# Substitutions in a minibinder against a Pseudomonas DUF2384 protein

The target was a DUF2384 domain-containing protein from Pseudomonas.

Target sequence: MLPIDVDVLRSEYGDRTPTNCLIPGEPGEHSCIVLYRHIRQGINLKDLWGMLSVYDASFRKQVMNCILGVPIPINQRRPSSKSPTRLNPQQSAVAYLYAEVFEQAIAVFGNRELAVKWLVRPCRYLEGCVPLEMVCNVLGYQAVQHYLAGIRYGVYQ

Starting binder sequence: HLSPEEQQAQLVALLKYMTIASDKYKDDPEMSARAKEFSRQQLRNYYGDDTEAIEEILLMYFEQ

Predicted structure:
Amino acid sequence: MLPIDVDVLRSEYGDRTPTNCLIPGEPGEHSCIVLYRHIRQGINLKDLWGMLSVYDASFRKQVMNCILGVPIPINQRRPSSKSPTRLNPQQSAVAYLYAEVFEQAIAVFGNRELAVKWLVRPCRYLEGCVPLEMVCNVLGYQAVQHYLAGIRYGVYQ
Amino acid sequence: HLSPEEQQAQLVALLKYMTIASDKYKDDPEMSARAKEFSRQQLRNYYGDDTEAIEEILLMYFEQ
């Protein structure tokens, strides 16, 4: 009936998906309102690192560079004592977009290693842009998502 | 006087430096410590005296 590919994301159903690493909860519980509230509160920096922990250090740092490079006000203080450090809402939104792109790229390319390969290199179908660097802008994310969706539907037609 | 775009570019450059330096000096504790301290001082331009955030970021880049 349905074609079944070996899907790294599916092999991790009993484990954490990228989006569930950032916003804990039961699968299917994340309505847009729930996601908005979590993003507004800020994603825990430790949870972001946890999402990235399955990747090598080079890739982790590339993703961190993109997320932390999202503009924040200079000299803005965050009250902090023993509480976990949280991303600001703009960074948190971008981090969540990365998590969604990782899930889609893994589904499209079949495993994490192939997904990373595609993400870090210029893509001619995206005018030579590097997909990983596009995700930190909502329009860049939409272009990446649209491309990945096109691959999925074209393959299964 | 730096525009918002130039300030952003400087932050991105700092993050790239931390990536390169942490890898380059992973087997050189003295140089790694120097690069980490330089990075700490530069991160203060963006995080002020939020030392907990700065140290967590440094840990993510300069891990053993």

All structures and effects on binding here are a prediction model's estimates, presumably reasonable but never measured.

## Trial 1

Changing binder Tyr61 to Gln was predicted to diminish binding sharply. From helix 3, the tyrosine had rested against target Lys61, Met64 and Asn65, with hydrogen bonds to Asn65 and, through its own backbone, to Lys61. The variant could not be placed reliably on the target. Glutamine can still form hydrogen bonds, so the loss of the broad ring may have been the main cost.

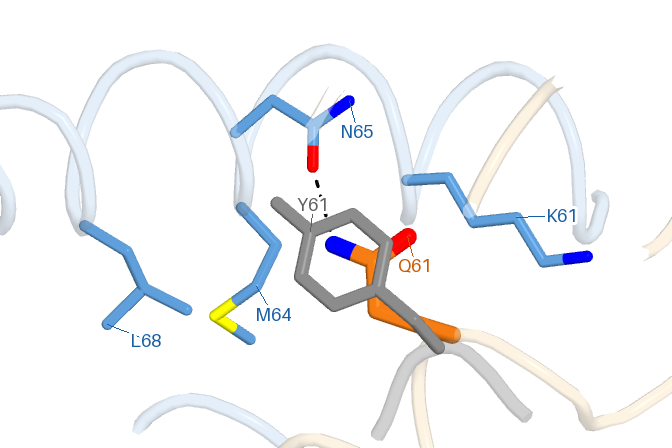
Binder Tyr61 to Gln, with the old side chain in gray, the new one in orange, and target Lys61, Met64, Asn65 and Leu68 in blue. Each close-up shows one of several predicted models, with close polar atoms joined by dashes; the text goes by what most predictions agree on, which may be fewer bonds.

## Trial 2

A binder carrying Gln8 to Pro and Arg44 to Gln underperformed the incumbent, still the starting design, in silico. Gln8 in helix 1 had hydrogen-bonded to the backbone of target Gly69 and leaned on target Pro71, while Arg44 in helix 2 had no consistent partner. The new pose was uncertain. Proline lacks the side-chain amide and can distort a helix, making it a plausible cause, though neither substitution was tested alone.

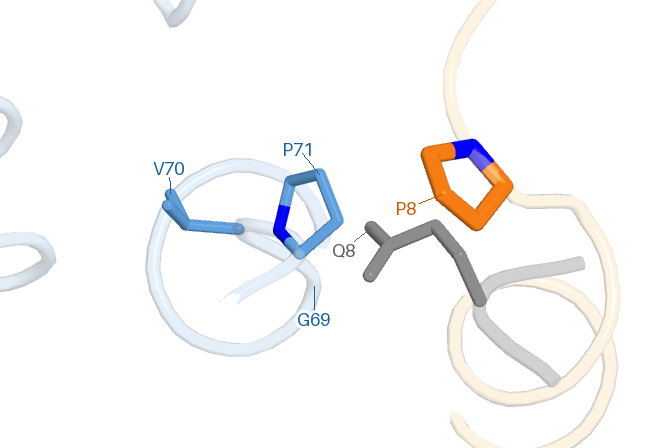
Binder Gln8 to Pro beside target Gly69, Val70 and Pro71.

## Trial 3

Predicted binding was essentially unchanged by binder Asn45 to Thr. The asparagine, in helix 2, had made no lasting contact, and threonine only grazed target Ile74. The position seemed too peripheral for this exchange to matter, and the incumbent stayed.

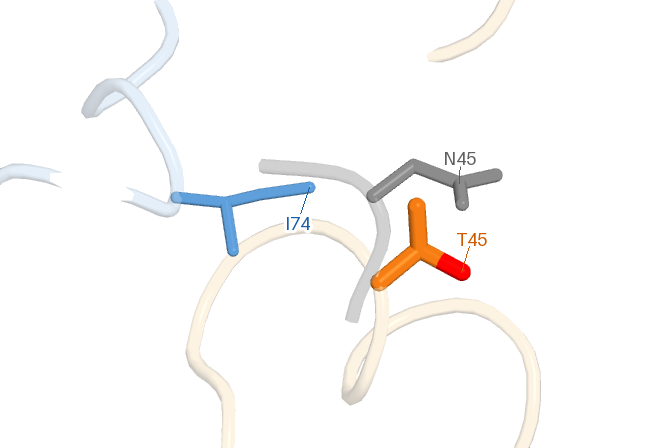
Binder Asn45 to Thr near target Ile74.

## Trial 4

With Gln7 to Asp and Leu15 to Ile, the binder underperformed badly in silico. Both sit in helix 1, but only Leu15 had steadily engaged the target, at Asn65 and Leu68. No dependable pose emerged for the variant. Isoleucine branches closer to the backbone than leucine and may have fitted this surface poorly, although the new charge at position 7 could also have contributed.

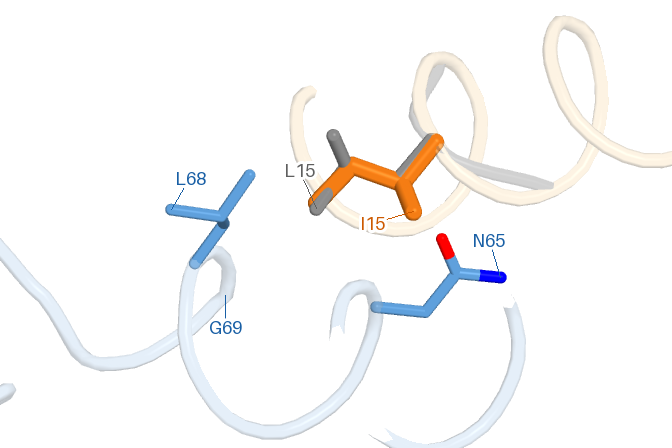
Binder Leu15 to Ile, overlaid on the earlier design's pose, with target Asn65, Leu68 and Gly69.

## Trial 5

A large loss of binding was predicted for binder Tyr61 to His. The variant's placement was too uncertain to say what remained of the contacts with target Lys61, Met64 and Asn65. Histidine is aromatic but smaller and more polar than tyrosine. Together with the glutamine result, this suggested a need for a larger, more hydrophobic ring.

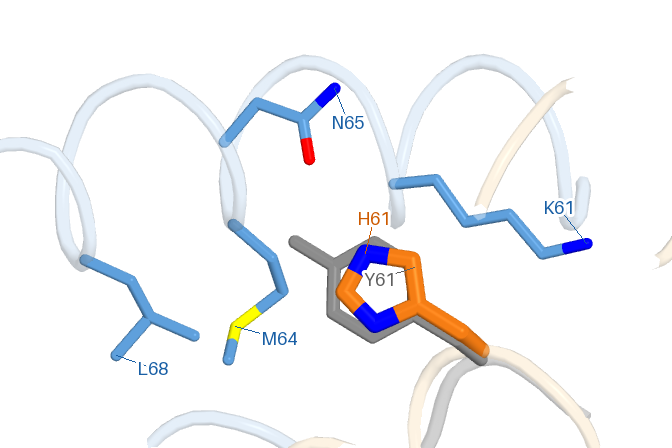
Binder Tyr61 to His, overlaid on the earlier design's pose, with target Lys61, Met64, Asn65 and Leu68.

## Trial 6

Together, binder Thr19 to Ile and Ile57 to Phe were predicted to diminish binding greatly. Thr19 in helix 1 had touched target Lys61 and hydrogen-bonded to target Asn65, and Ile57 in helix 3 had met target Leu68. The first substitution removed a hydroxyl and the second added bulk. Either could have hurt, and the variant gave no trustworthy pose to examine.

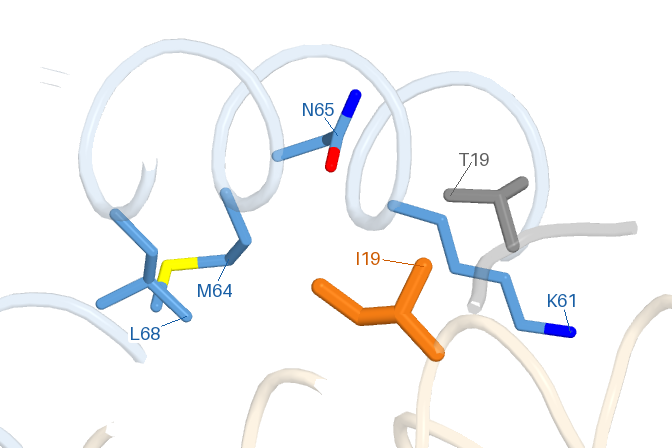
Binder Thr19 to Ile with target Lys61, Met64, Asn65 and Leu68.

## Trial 7

The binder with Gln8 to Leu underperformed by a wide margin in silico. Its position on the target was unresolved. Leucine is close to glutamine in size and comfortable in a helix, but its side chain cannot hydrogen-bond to the backbone of target Gly69. Proline shared that limitation, pointing to the polar contact as a likely anchor.

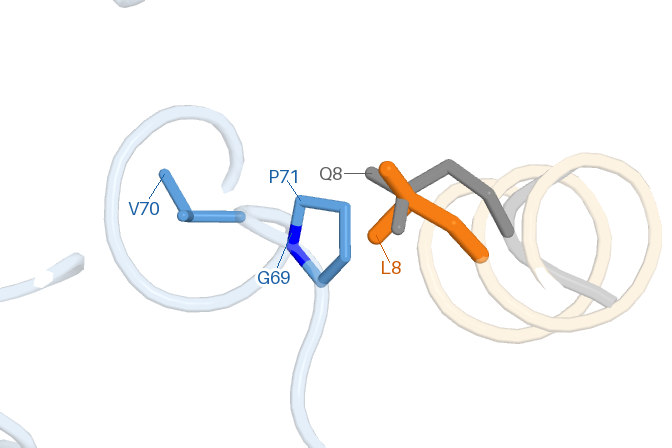
Binder Gln8 to Leu, overlaid on the earlier design's pose, with target Gly69, Val70 and Pro71.

## Trial 8

Pairing Lys16 to Ser with Met60 to Leu in the binder was predicted to diminish binding steeply. Lys16 in helix 1 had only brushed target Asn65, whereas Met60 in helix 3 had nestled among target Leu45, Trp49 and Met64. A branched leucine might follow that hydrophobic surface less well than flexible methionine. With two substitutions and no reliable pose, this remained a conjecture.

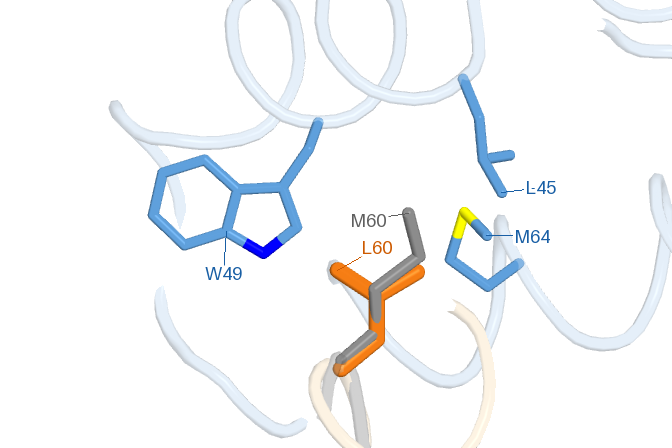
Binder Met60 to Leu, overlaid on the earlier design's pose, with target Leu45, Trp49 and Met64.

## Trial 9

The binder loop substitutions Asp49 to Gly and Asp50 to Ser gave a design that underperformed severely in silico. The aspartates had formed salt bridges with target Arg77 and Arg78, respectively, and the variant found no convincing placement. Losing both negative charges was one possible reason, and a loop loosened by glycine was another.

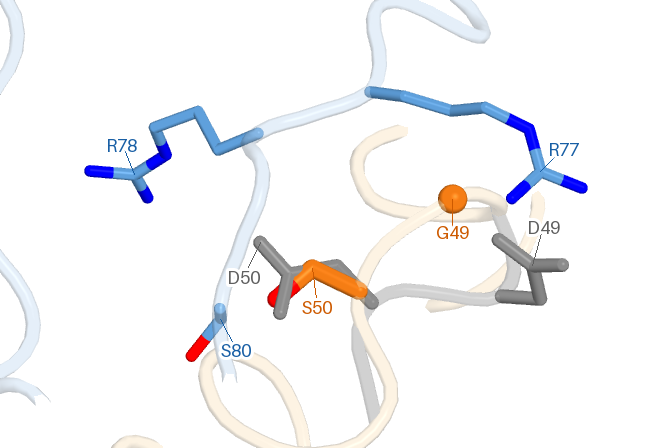
Binder Asp49 to Gly and Asp50 to Ser, overlaid on the earlier design's pose, with target Arg77, Arg78 and Ser80.

## Trial 10

Changing binder Leu11 to Phe was predicted to boost binding greatly. Leucine in helix 1 had scarcely reached target Leu68, while phenylalanine settled against it. The larger ring probably filled space beside this hydrophobic residue. Elsewhere, binder Met60 lost contact with target Leu45, and binder Tyr61 lost its backbone hydrogen bond to target Lys61, but the gain apparently outweighed both. This design became the incumbent.

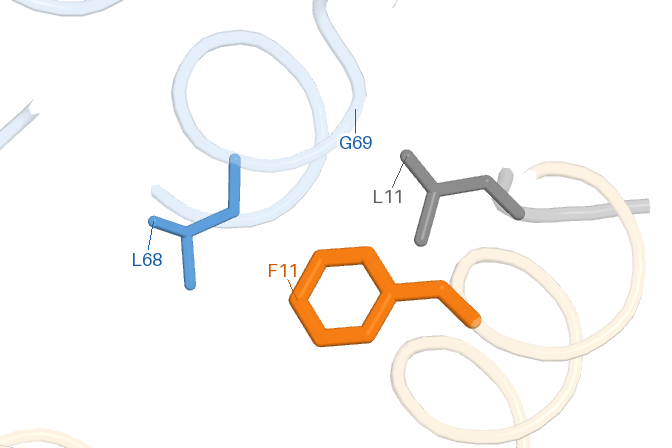
Binder Leu11 to Phe beside target Leu68 and Gly69.

## Trial 11

A binder carrying Glu56 to Leu and Leu59 to Lys outperformed the incumbent in silico, and both substitutions were carried forward. These helix 3 positions kept their partners: target Leu45 and Lys46 for position 56, and target Trp49 for position 59. The contacts therefore did not explain the gain. Leucine may suit target Leu45 better than a charged glutamate does, but its effect was not isolated.

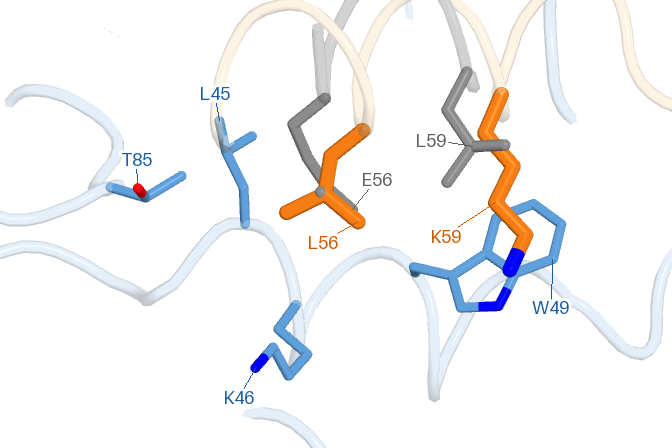
Binder Glu56 to Leu and Leu59 to Lys with target Leu45, Lys46, Trp49 and Thr85.

## Trial 12

Together, binder Leu15 to Trp and Met60 to Val were predicted to diminish binding drastically. Leu15 had lain against target Asn65 and Leu68. Met60 had contacted target Leu48, Trp49 and Met64, with a backbone hydrogen bond to target Arg60. The variant had no clear pose. Tryptophan may have been too bulky, valine too short, or both.

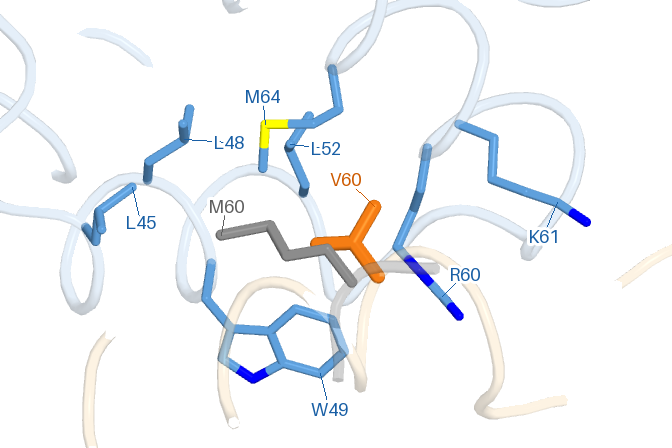
Binder Met60 to Val among target Leu45, Leu48, Trp49, Leu52, Arg60, Lys61 and Met64.

## Trial 13

With Phe11 to His and Ala53 to Gln, the binder underperformed in silico. Histidine only skimmed target Leu68, where phenylalanine had made full contact. Gln53 in helix 3 touched target Thr85 as alanine had, but binder Asp50 lost a hydrogen bond to that threonine and gained contact with target Pro84. Either the thinner hydrophobic contact or the altered loop contacts could have accounted for the decline.

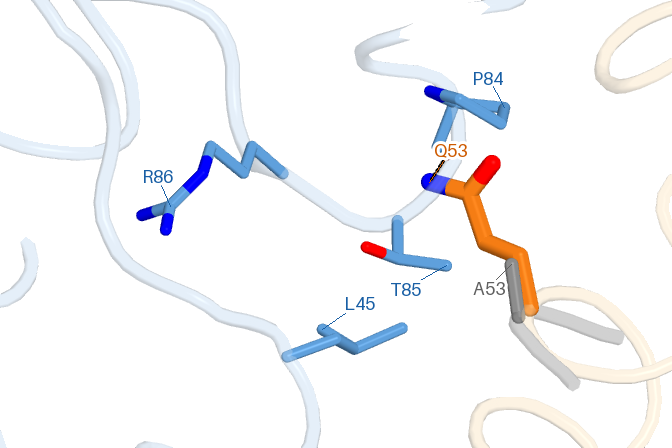
Binder Ala53 to Gln with target Leu45, Pro84, Thr85 and Arg86.

## Trial 14

Binder Tyr61 to Phe was predicted to diminish binding. The ring still met target Lys61 and Met64, but its packing and hydrogen bond with target Asn65 disappeared, as did the bond from binder Asp50 to target Thr85. The hydroxyl thus appeared useful. The penalty was milder than for glutamine or histidine, consistent with the ring mattering too, although those were tested in an earlier design.

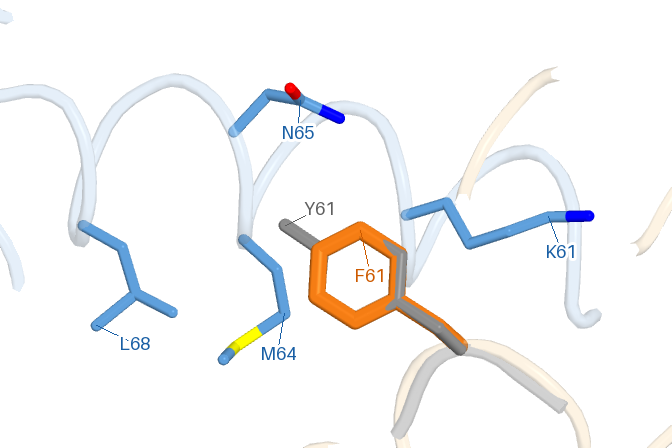
Binder Tyr61 to Phe with target Lys61, Met64, Asn65 and Leu68.

## Trial 15

The binder with Ile57 to Val performed on a par with the incumbent in silico and was not adopted. Isoleucine had contacted target Leu45 and Leu68, and valine, one carbon smaller, hardly reached either. Those contacts seemed to tolerate some loosening, perhaps because valine preserved the branch next to the backbone.

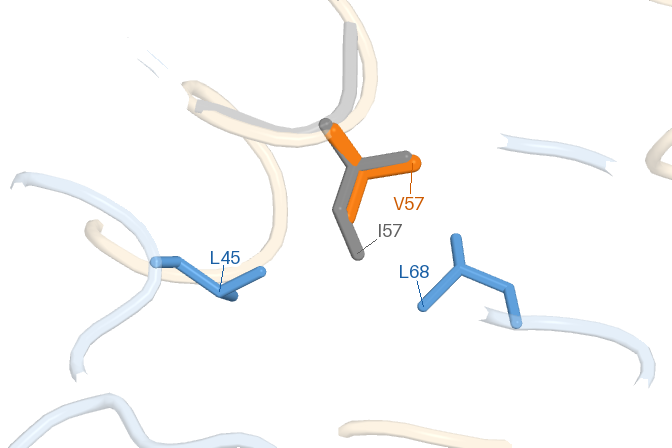
Binder Ile57 to Val near target Leu45 and Leu68.

## Trial 16

Changing binder Ser22 to Asp produced a design that underperformed in silico. At this helix 1 position, a hydrogen bond to target Lys61 became a salt bridge, while binder Glu63 lost its contact with target Trp49. The charge pair may not have repaid the cost of stripping water from aspartate, or the loss at the tryptophan may have outweighed it.

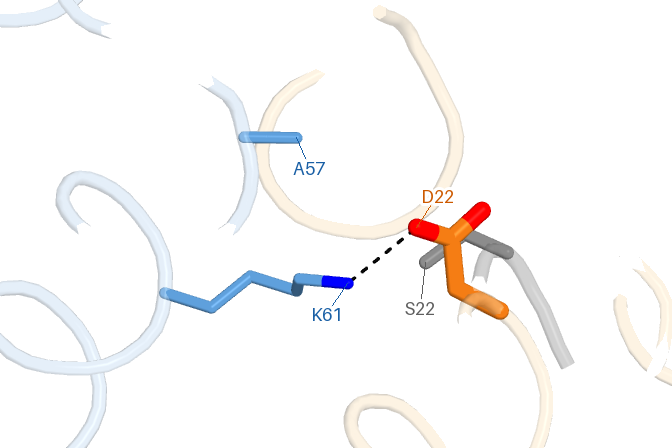
Binder Ser22 to Asp beside target Ala57 and Lys61.

## Trial 17

Pairing Gln42 to Met with Lys59 to Leu in the binder was predicted to boost binding, and the variant became the incumbent. Position 42 in helix 2 had no stable target contact before or after. Lys59 had touched only target Trp49, whereas the restored leucine also reached target Ile4 and Val6. That wider hydrophobic contact offered an explanation, though Met42 might have helped within the binder's own fold.

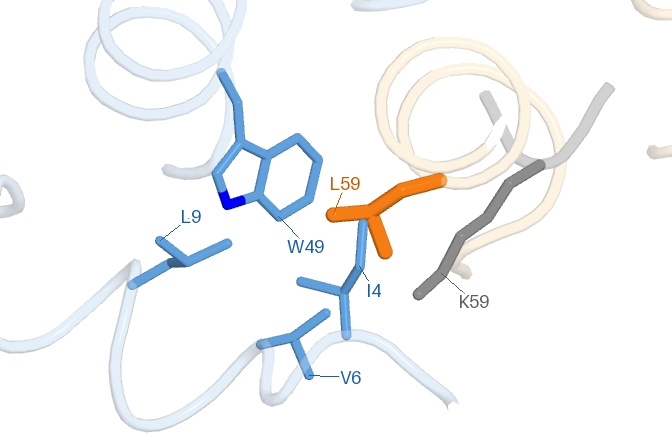
Binder Lys59 to Leu with target Ile4, Val6, Leu9 and Trp49.

## Trial 18

In silico, the binder with Phe11 to Lys underperformed the incumbent. Lysine replaced the ring's packing against target Leu68 with a hydrogen bond to that residue's backbone, and binder Gln8 gained contact with target Pro71. These additions apparently did not compensate. As with leucine and histidine here, the result favored a large nonpolar side chain.

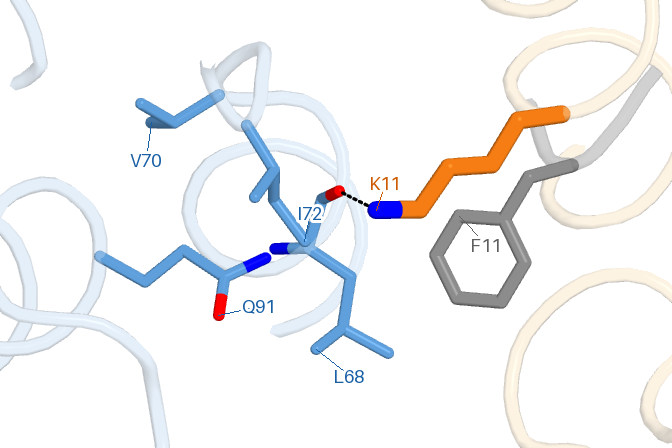
Binder Phe11 to Lys with target Leu68, Val70, Ile72 and Gln91.

## Trial 19

Binder Ile57 to Leu was predicted to diminish binding, so the incumbent stayed. The side chain's contact shifted from target Leu68 to target Leu45, and binder Tyr61 lost its hydrogen bond to the backbone of target Asn65. Since valine had been tolerated, branching near the backbone may have mattered more here than size.

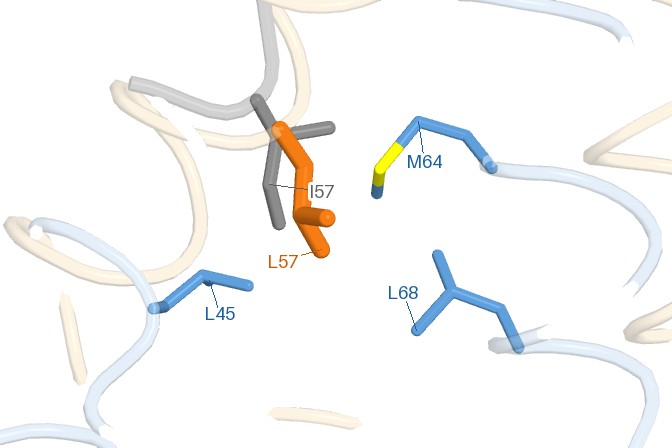
Binder Ile57 to Leu with target Leu45, Met64 and Leu68.

## The final design and what the target wants

The best design came from trial 17 and far outperformed the start in silico, with a confidently predicted interface. It carried Leu11 to Phe, Gln42 to Met and Glu56 to Leu, with position 59 back at its original leucine.

Final binder sequence: HLSPEEQQAQFVALLKYMTIASDKYKDDPEMSARAKEFSRQMLRNYYGDDTEAIELILLMYFEQ

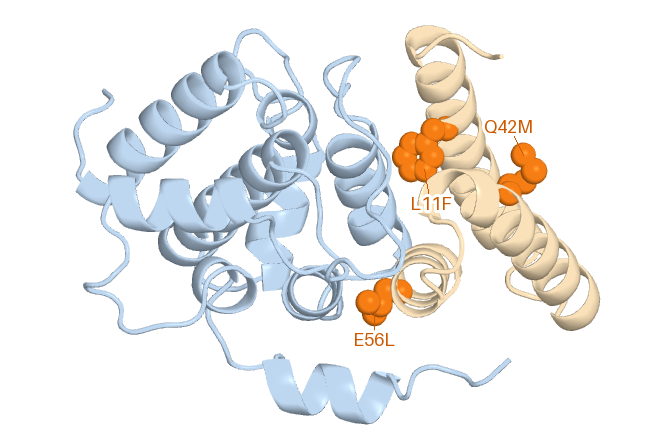
The whole final complex, with the target in pale blue, the binder in pale orange and the side chains that differ from the start as orange spheres.

The predictions favored hydrophobic coverage of two target regions by binder helices 1 and 3. Target Leu68 was met by binder Phe11, Leu15 and Ile57, with a large nonpolar ring preferred at position 11 and isoleucine or valine at 57. The surface around target Ile4, Leu45, Trp49 and Met64 was covered by binder Leu56, Leu59 and Met60. Support for those three nonpolar side chains, and for Leu15, came only from paired substitutions.

The predictions also favored specific polar partners in the binder: a Gln8 amide for the backbone of target Gly69, a neutral Ser22 for target Lys61, and Tyr61 with its ring against target Lys61 and Met64 and its hydroxyl available to target Asn65. Binder Thr19 and Asp50 hydrogen-bonded to target Asn65 and Thr85, respectively, but neither was changed alone. The salt bridge from binder Glu63 to target Arg10 went untested.

The computed results argued against replacing binder Tyr61 or Gln8, putting a polar residue at position 11 or leucine at 57, and removing both loop aspartates. A new salt bridge at position 22 and a new hydrogen bond at 11 each came with weaker predicted binding, so an added polar contact is best weighed against the contacts it displaces.